Biochemist: The target is an SprT-like domain-containing protein from Kosmotoga: MKIRVRELSLKSFGRFLDIPVILNKRLKRSLGRLVYRKRGGNFEPLRIELSPVILDNEELFNKTVLHELSHWFLMIEGKNFRHNSSDFKRLSKEFDFPVR

The starting nanobody, numbered sequentially, is: EVQLVESGGGLVQPGGSLRLSCTASGMPFGGRIMGWYRQAPGNQRELAATIFLAIITNYADSVKGRFTISRDKNTVYLQMNSLKPEDTAVYYCHLEIWIGIGLTENYWGQGTQVTVSS

Predicted structure:
């Protein structure tokens, strides 16, 4: 699982994912999330959490992971990483994952 | 097979504008950088502008503020404003595709002449 996520990060964004990736079977409202903190106007990514239900469906896995990696990439680039930002929508179009 | 189709070059007076476009097709899945390099007579080919994921742009210092790169899906555009005689060059569309870990492929267009008459 973690190896597949880091390979997608390198292939899609050219960046090594330097935060933990963990499974969280308690995720109920989403299939994945990026956990971060805000400090002094800056955003720091902490980890990516993924539902185990995505592990057996390659298409669902890729779309979920690319969605979370897109939040991470925009955050580390200092850009608006929210779903309504034009940059996030461009990544959704680029990698063919749902905005929400 | 990857194909690059360029358009938009030509002759323009100093202070004028041109818009270059380049459409890429046949690309595999993956991250990609598209951009424009230019080569004036007697010089080496140099970066003018690049765009990564339609989001991250990079410009040569000599064109900052005058050139704008943008991308819509597989087509990259270079809007060139306030053109100067020193912008005269052949402009090449460039595509870098990541095909594996540590593996890239690079593709070049045939080039389009931009001439700014002095």
């Amino acid at each position: 699982m973690k190896i597949r996520v880091r390979e997608l990060s390198l292939k899609s964004f050219g960046r090594f994912l330097d935060i933990p990736v963990i499974l969280n079977k308690r995720l109920k409202r989403s299939l994945g999330r990026l956990v971060y903190r805000k400090r002094g106007g800056n955003f720091e990514p902490l980890r990516i959490e993924l539902s185990p239900v995505i592990l057996d469906n390659e298409e669902l896995f890729n779309k979920t992971v690319l969605h979370e990696l897109s939040h991470w990439f925009l955050m580390i680039e200092g850009k608006n990483f929210r779903h309504n930002s034009s940059d996030f929508k461009r990544l959704s179009k680029e990698f063919d994952f749902p905005v929400r | 097979e990857v194909q690059l189709v360029e358009s938009g070059g030509g002759l323009v007076q100093p202070g004028g504008s041109l818009r270059l476009s380049c459409t890429a097709s046949g690309m595999p899945f993956g991250g990609r950088i598209m951009g424009w390099y230019r080569q004036a007579p007697g010089n080496q080919r140099e970066l003018a502008a690049t765009i990564f994921l339609a989001i991250i742009t990079n410009y040569a210092d000599s064109v900052k503020g005058r050139f704008t790169i943008s991308r819509d899906k597989n087509t990259v555009y270079l809007q060139m404003n306030s053109l100067k005689p020193e912008d005269t060059a052949v402009y090449y569309c460039h595509l870098e595709i990541w095909i594996g870990i540590g593996l890239t492929e690079n593709y070049w267009g045939q080039g389009t002449q931009v001439t700014v008459s002095s």

Structural biologist: Every structure and outcome here is a computed prediction, not a measurement.

Biochemist: Should I expect arginine in place of the binder's Gly30, glutamate in place of Gly31 and isoleucine in place of Leu53 to boost binding?

Structural biologist: No, expect a steep decline. In the starting design, CDR1's Gly31 makes a backbone-to-backbone hydrogen bond with target Lys11, and CDR2's Leu53 nestles against target Phe13, Phe73, Leu91, Glu94 and Phe95. The variant has no reliable pose, so the cause is unclear. The start remains the current lead.

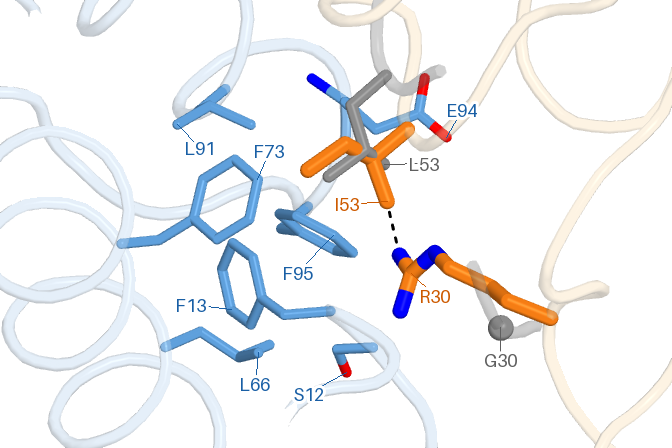
Isoleucine in place of Leu53 and arginine in place of Gly30 near target Phe13 and Phe95, with old side chains gray, new ones orange and target residues blue. Each close-up shows one of several predicted models, with close polar atoms joined by dashes; the text follows the consensus of the predictions, so the two can differ.

Biochemist: With tyrosine in place of Phe29, does it bind less or more avidly than the current lead?

Structural biologist: About equally, by prediction. Phe29 rests against target Leu66 and Phe95, whereas tyrosine hydrogen-bonds to target Ser12, and binder Ile56 loses touch with target Phe73. The new bond may just offset the lost packing. The change is not kept.

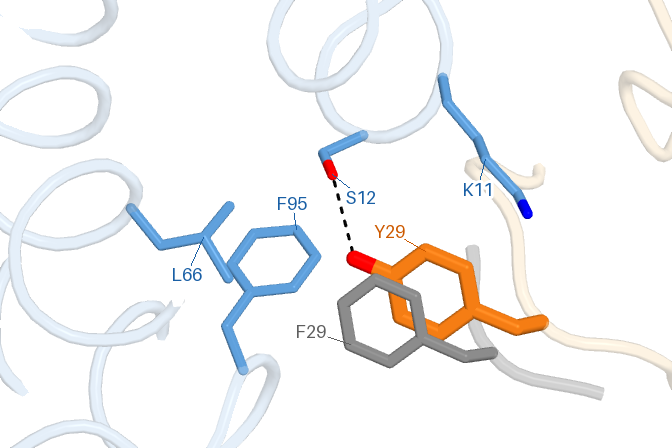
Tyrosine in place of Phe29, with target Ser12, Leu66 and Phe95.

Biochemist: What's the likely effect of tyrosine in place of Phe29, leucine in place of Phe52 and threonine in place of Ile55?

Structural biologist: Likely a large loss in binding, with no dependable pose. Phe52 lies against target Phe13 and Phe73, and Ile55 against target Leu74, Lys79, Asp87 and Leu91. Tyr29 alone is neutral, so I suspect the reduced hydrophobic surface in CDR2.

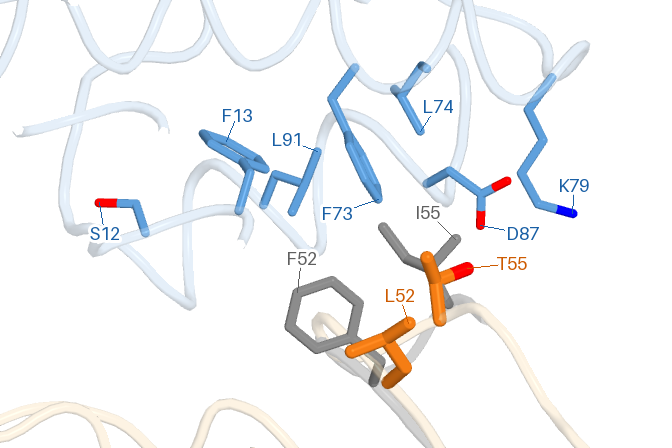
Threonine in place of Ile55 and leucine in place of Phe52, overlaid on the earlier pose near target Phe73 and Leu91.

Biochemist: Should I expect tyrosine in place of Phe29, valine in place of Ala54 and leucine in place of Ile101 to help?

Structural biologist: No, expect much weaker binding. Ala54 only grazes target Arg90, and CDR3's Ile101 makes no consistent contact. Valine might crowd the CDR2 loop, but without a credible pose the contacts cannot say.

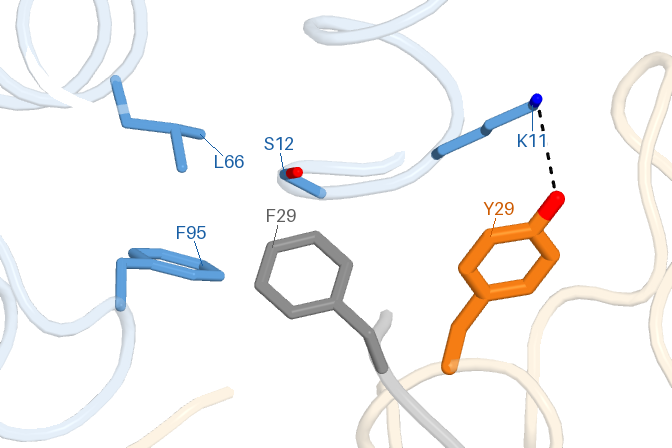
Tyrosine in place of Phe29, near target Ser12 and Phe95.

Biochemist: Is binding less or more avid with threonine in place of Leu53?

Structural biologist: Less avid, the prediction says, and the pose becomes uncertain. Leucine occupies a largely hydrophobic patch around target Phe13, Phe73, Leu91 and Phe95, which shorter, polar threonine probably fills poorly.

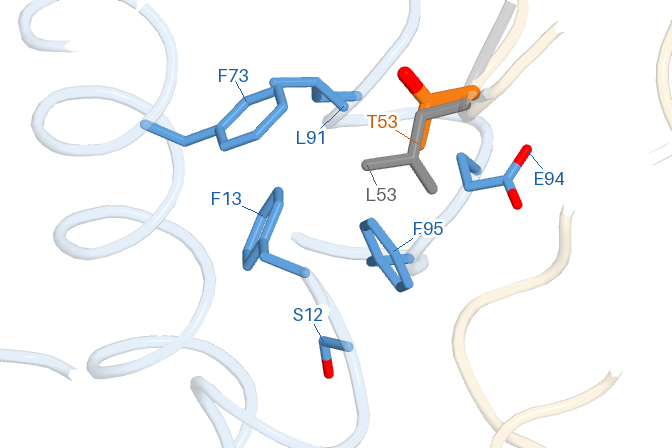
Threonine in place of Leu53, with target Phe13, Phe73 and Phe95.

Biochemist: What's the likely effect of leucine in place of Ile33, glutamine in place of Glu96 and arginine in place of Trp98?

Structural biologist: Likely a large loss, with no settled pose. Of these, only CDR3's Trp98 consistently touches the target, at Ser12, Phe13 and Gly14. Swapping its ring for a charged chain is a plausible cause, though the others could alter loop shape.

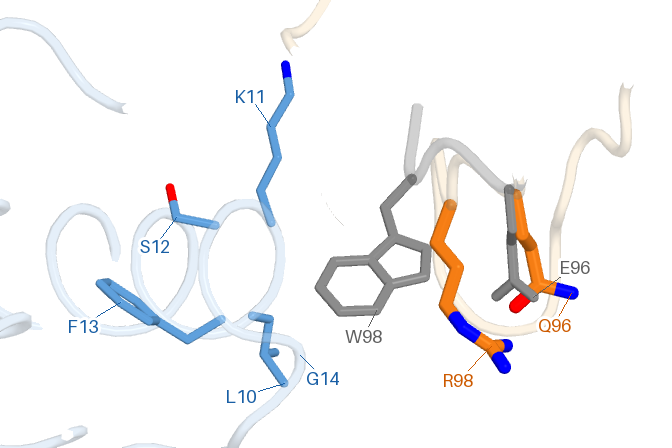
Arginine in place of Trp98 and glutamine in place of Glu96, overlaid on the earlier pose near target Phe13 and Gly14.

Biochemist: Should I expect a boost from glutamate in place of Leu53 and asparagine in place of Ile55?

Structural biologist: No, expect a sharp drop. No convincing pose emerges. Both original side chains lean on target Leu91, where polar groups would presumably be costly to bury, and glutamate might also repel target Glu94.

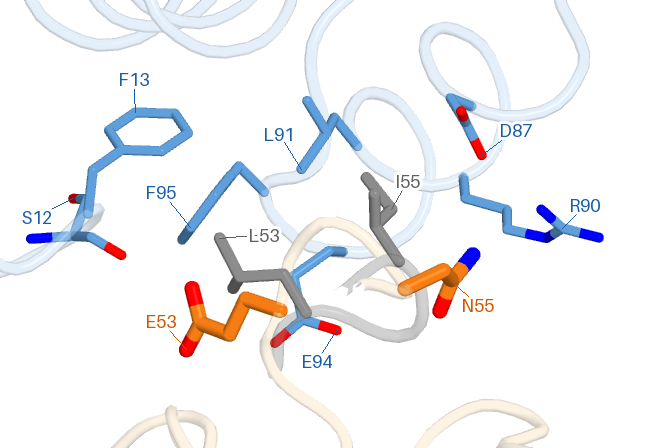
Glutamate in place of Leu53 and asparagine in place of Ile55, overlaid on the earlier pose near target Leu91 and Glu94.

Biochemist: Is it less or more avid with threonine in place of Gly30 and alanine in place of Gly31?

Structural biologist: Predicted to be less avid, with an uncertain pose. Gly30 skims the target while Gly31 bonds to the backbone of target Lys11. That close approach may need glycine's small size or flexibility.

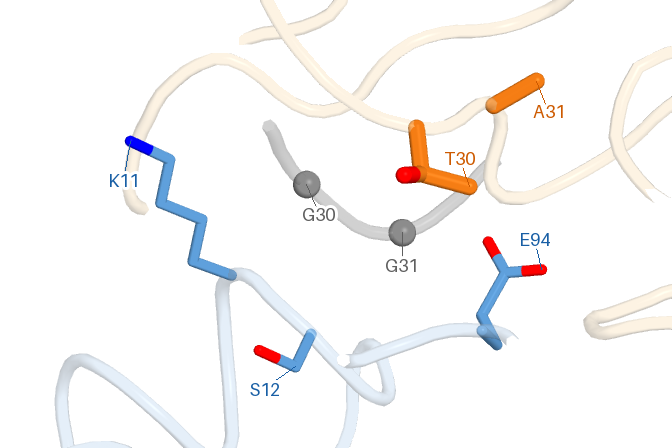
Threonine in place of Gly30 and alanine in place of Gly31, overlaid on the earlier pose near target Lys11.

Biochemist: What's the likely effect of arginine in place of Gly100 and glycine in place of Ile101?

Structural biologist: Likely a gain, and this becomes the current lead. Neither CDR3 position had a stable contact. Now Arg100 brushes target Glu7 and Gly101's backbone hydrogen-bonds to it. Complementary charge and a more pliable loop could both contribute.

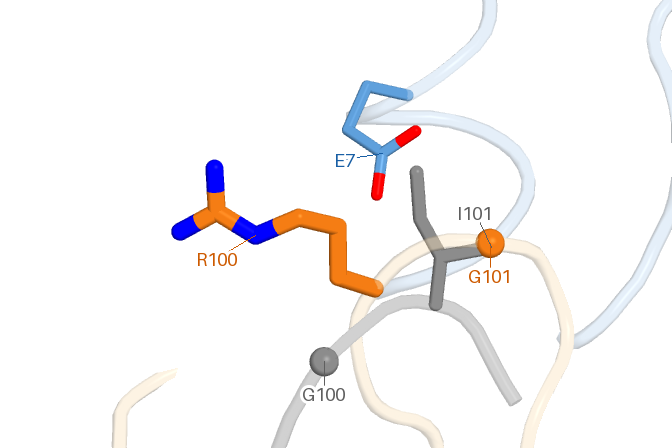
Glycine in place of Ile101 and arginine in place of Gly100, with target Glu7.

Biochemist: Should I expect glutamine in place of Gly30, asparagine in place of Arg32 and glutamate in place of Ala54 to boost binding?

Structural biologist: No, expect a large decline. The originals touch only lightly, Gly30 and Arg32 near target Glu94 and Ala54 at target Arg90. Larger side chains at 30 and 54 may not fit, but there is no trustworthy pose to check.

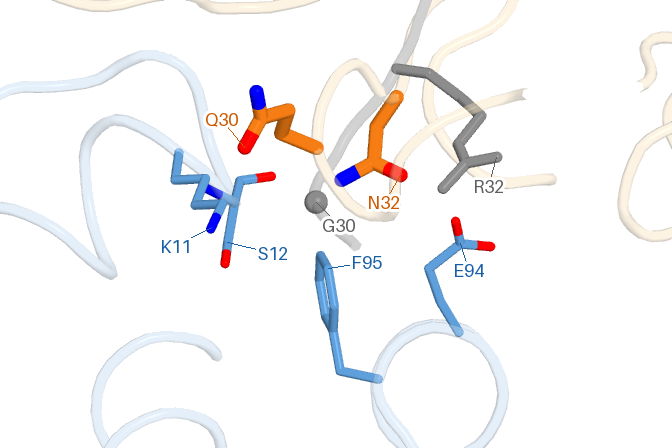
Glutamine in place of Gly30 and asparagine in place of Arg32, overlaid on the earlier pose near target Glu94.

Biochemist: Less or more avid with phenylalanine in place of Trp98?

Structural biologist: Far more avid, by prediction, making it the current lead. Tryptophan was contacting target Lys11 and Gly14, and phenylalanine adds target Phe13. Binder Phe29 also trades target Leu66 for Lys11. The smaller ring seems to seat better here.

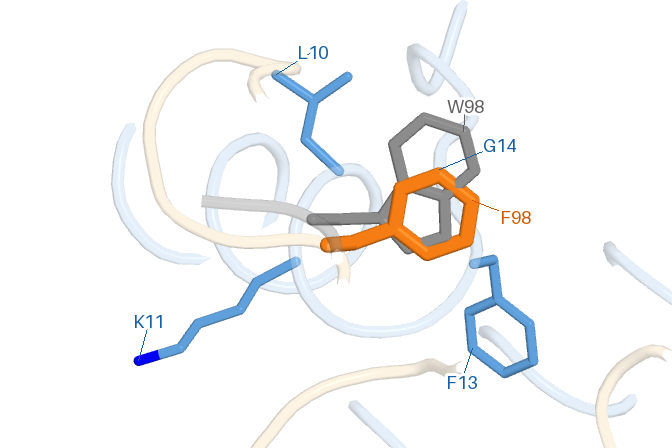
Phenylalanine in place of Trp98, with target Lys11, Phe13 and Gly14.

Biochemist: What's the likely effect of serine in place of Phe29, glycine in place of Phe52 and valine in place of Ile55?

Structural biologist: Likely a heavy loss, with no clear pose. All three shrink side chains that press against the target. Glycine, for instance, leaves nothing to cover target Phe13 and Phe73 from position 52.

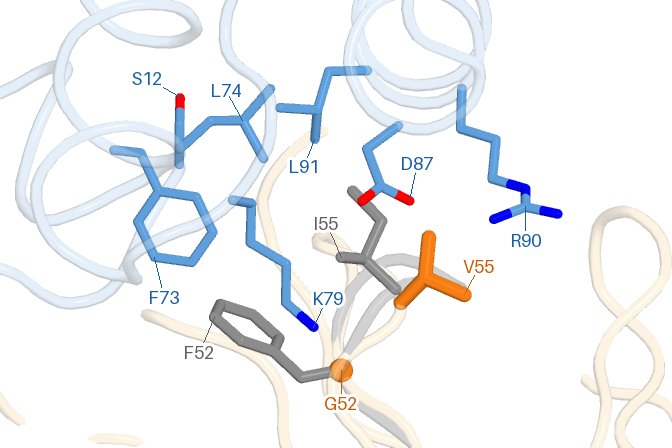
Valine in place of Ile55 and glycine in place of Phe52, overlaid on the earlier pose near target Phe73 and Leu74.

Biochemist: Should I expect leucine in place of Arg32 and phenylalanine in place of Leu53 to help?

Structural biologist: No, expect a steep decline. Arg32's salt bridge to target Glu94 gives way to a glancing contact. Phe53 keeps leucine's neighbors, so its bulk may strain the fit, but this round cannot separate the two effects.

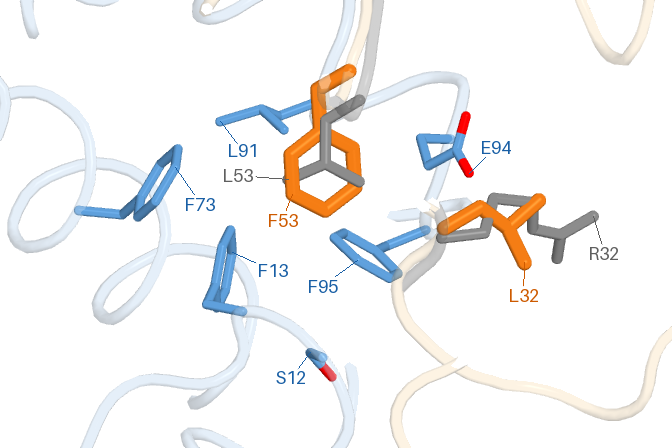
Phenylalanine in place of Leu53 and leucine in place of Arg32, with target Phe73, Glu94 and Phe95.

Biochemist: Less or more avid with tyrosine in place of Gly30 and glutamate in place of Arg32?

Structural biologist: Much less avid, as modelled. Tyr30 settles against target Lys11 while binder Phe29 loses that contact. Glu32 replaces the salt bridge with a negative charge beside target Glu94, which probably repels it.

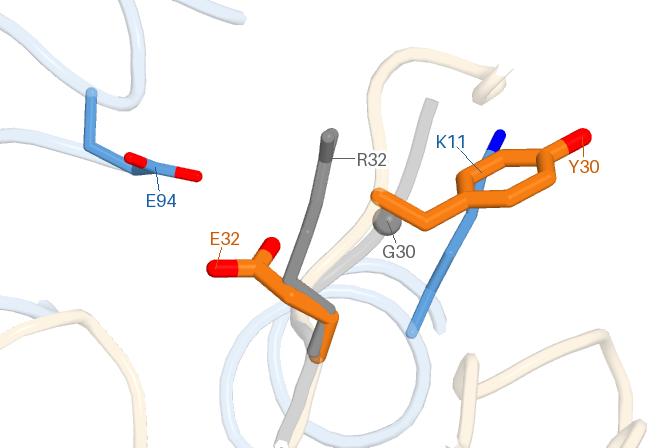
Tyrosine in place of Gly30 and glutamate in place of Arg32, with target Lys11 and Glu94.

Biochemist: What's the likely effect of asparagine in place of Ile55 and tyrosine in place of Ile56?

Structural biologist: Likely a loss. Asn55 hydrogen-bonds to target Asp87 but gives up packing that includes target Leu74 and Leu91. Tyr56 keeps target Phe73 and Glu77 and adds Lys79, while binder Phe52 loses target Phe73. The additions apparently cannot repay the lost hydrophobic contact.

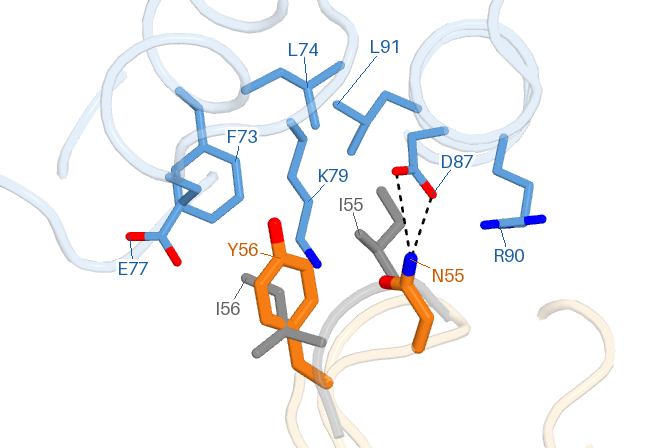
Asparagine in place of Ile55 and tyrosine in place of Ile56, with target Phe73, Leu74 and Asp87.

Biochemist: Should I expect a boost from leucine in place of Phe29, tyrosine in place of Arg32 and glycine in place of Ala54?

Structural biologist: Yes, a boost is likely, and all three enter the current lead. Leu29 only skims target Lys11, where phenylalanine packed against it and Phe95, and Tyr32 gives up the salt bridge to target Glu94. However, Gly54 gains a backbone hydrogen bond to target Arg90. That may outweigh the losses, though no change is isolated.

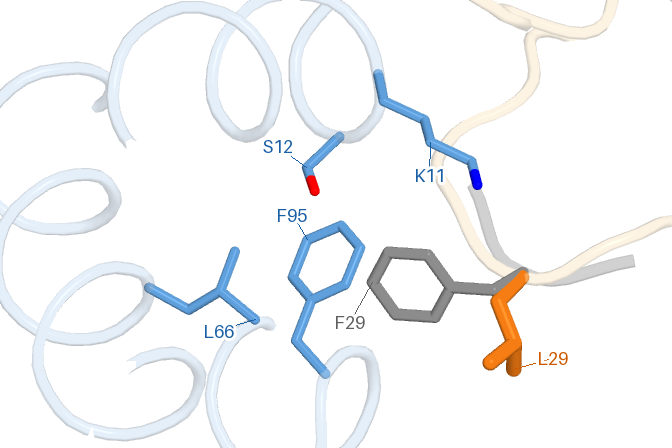
Leucine in place of Phe29, with target Lys11 and Phe95.

Biochemist: Less or more avid with arginine in place of Tyr32 and valine in place of Ile55?

Structural biologist: Less avid, the prediction says. The salt bridge to target Glu94 returns, but valine keeps only target Asp87 and Leu91, losing Leu74, Lys79 and Arg90. Isoleucine's extra reach may matter more than the charge pair.

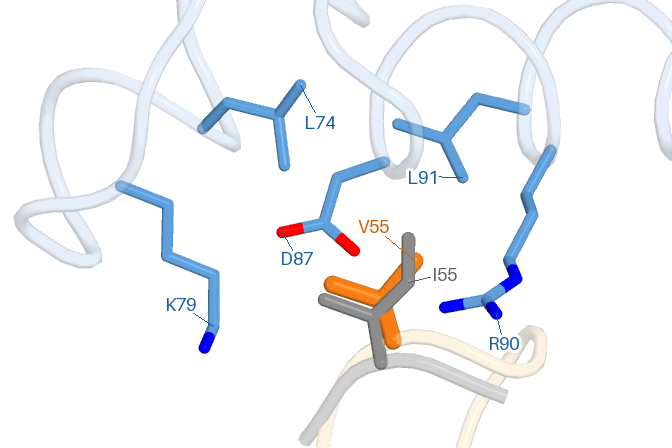
Valine in place of Ile55, with target Leu74, Asp87 and Leu91.

Biochemist: What's the likely effect of serine in place of Gly31, leucine in place of Ile99 and aspartate in place of Gly102?

Structural biologist: Likely a large loss. Ser31 bonds to the backbone of target Ser12, replacing glycine's bond to Lys11, and binder Phe98 loses target Phe13. Positions 99 and 102 stay marginal, so disturbed loop seating is my guess.

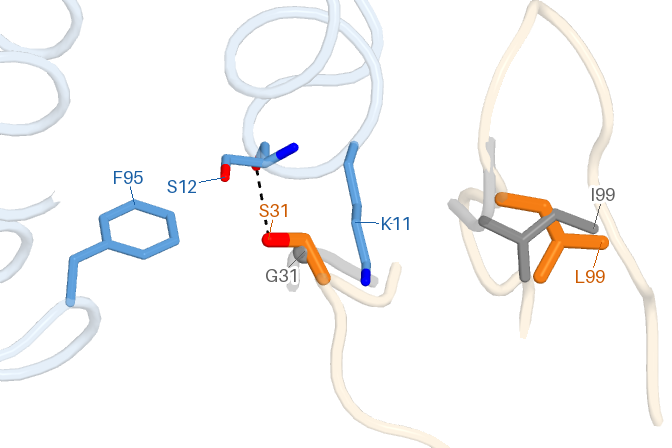
Serine in place of Gly31 and leucine in place of Ile99, with target Lys11 and Ser12.

Biochemist: Should I expect tyrosine in place of Ile55 to boost binding?

Structural biologist: No, expect a steep decline. Tyrosine keeps target Asp87, Arg90 and Leu91 but loses Leu74 and Lys79. Binder Gly54's bond to target Arg90 and Ile56's contact with target Glu77 also vanish, suggesting that the ring displaces the loop.

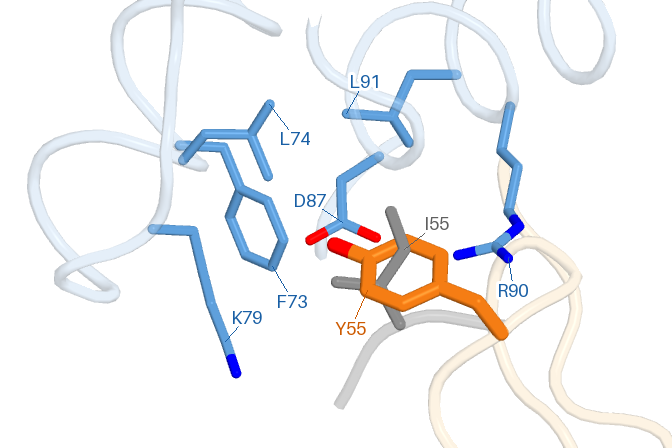
Tyrosine in place of Ile55, with target Leu74, Arg90 and Leu91.

Biochemist: Which design is best overall, and what does this target want?

Structural biologist: The best carries Leu29, Tyr32, Gly54, Phe98, Arg100 and Gly101, and is predicted to bind far better than the start, with a confidently modelled interface: EVQLVESGGGLVQPGGSLRLSCTASGMPLGGYIMGWYRQAPGNQRELAATIFLGIITNYADSVKGRFTISRDKNTVYLQMNSLKPEDTAVYYCHLEIFIRGGLTENYWGQGTQVTVSS

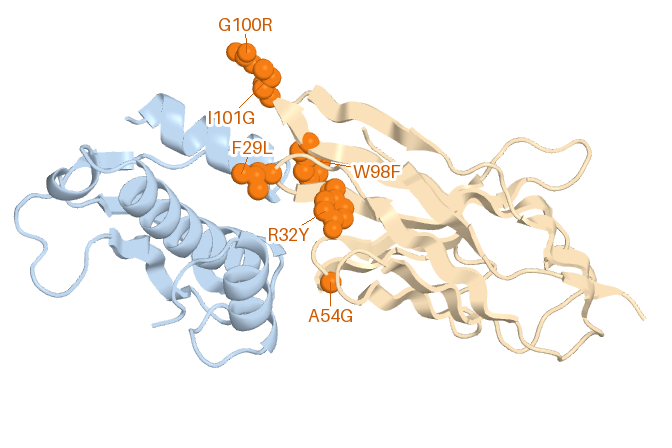
The final complex, with the target pale blue, the binder pale orange and changed side chains as orange spheres.

The predictions favor a hydrophobic CDR2 against the target's helices: Phe52 on target Phe13 and Phe73, Leu53 reaching those plus Leu91 and Phe95, Ile55 between target Leu74 and Leu91, and Ile56 on target Phe73 and Glu77. At binder position 98, they prefer phenylalanine to tryptophan against target Lys11, Phe13 and Gly14.

Around that core, they favor glycines at 31, 54 and 101, whose backbones bond to target Lys11, Arg90 and Glu7 respectively. Framework Arg71 pairs with target Glu94, while the salt bridge from 32 appears dispensable.

They argue against polar residues at 53 and against shrinking or enlarging Ile55. Variants with side chains at 30 or 31, or a negative charge near target Glu94, also fare poorly, though those changes never appear alone.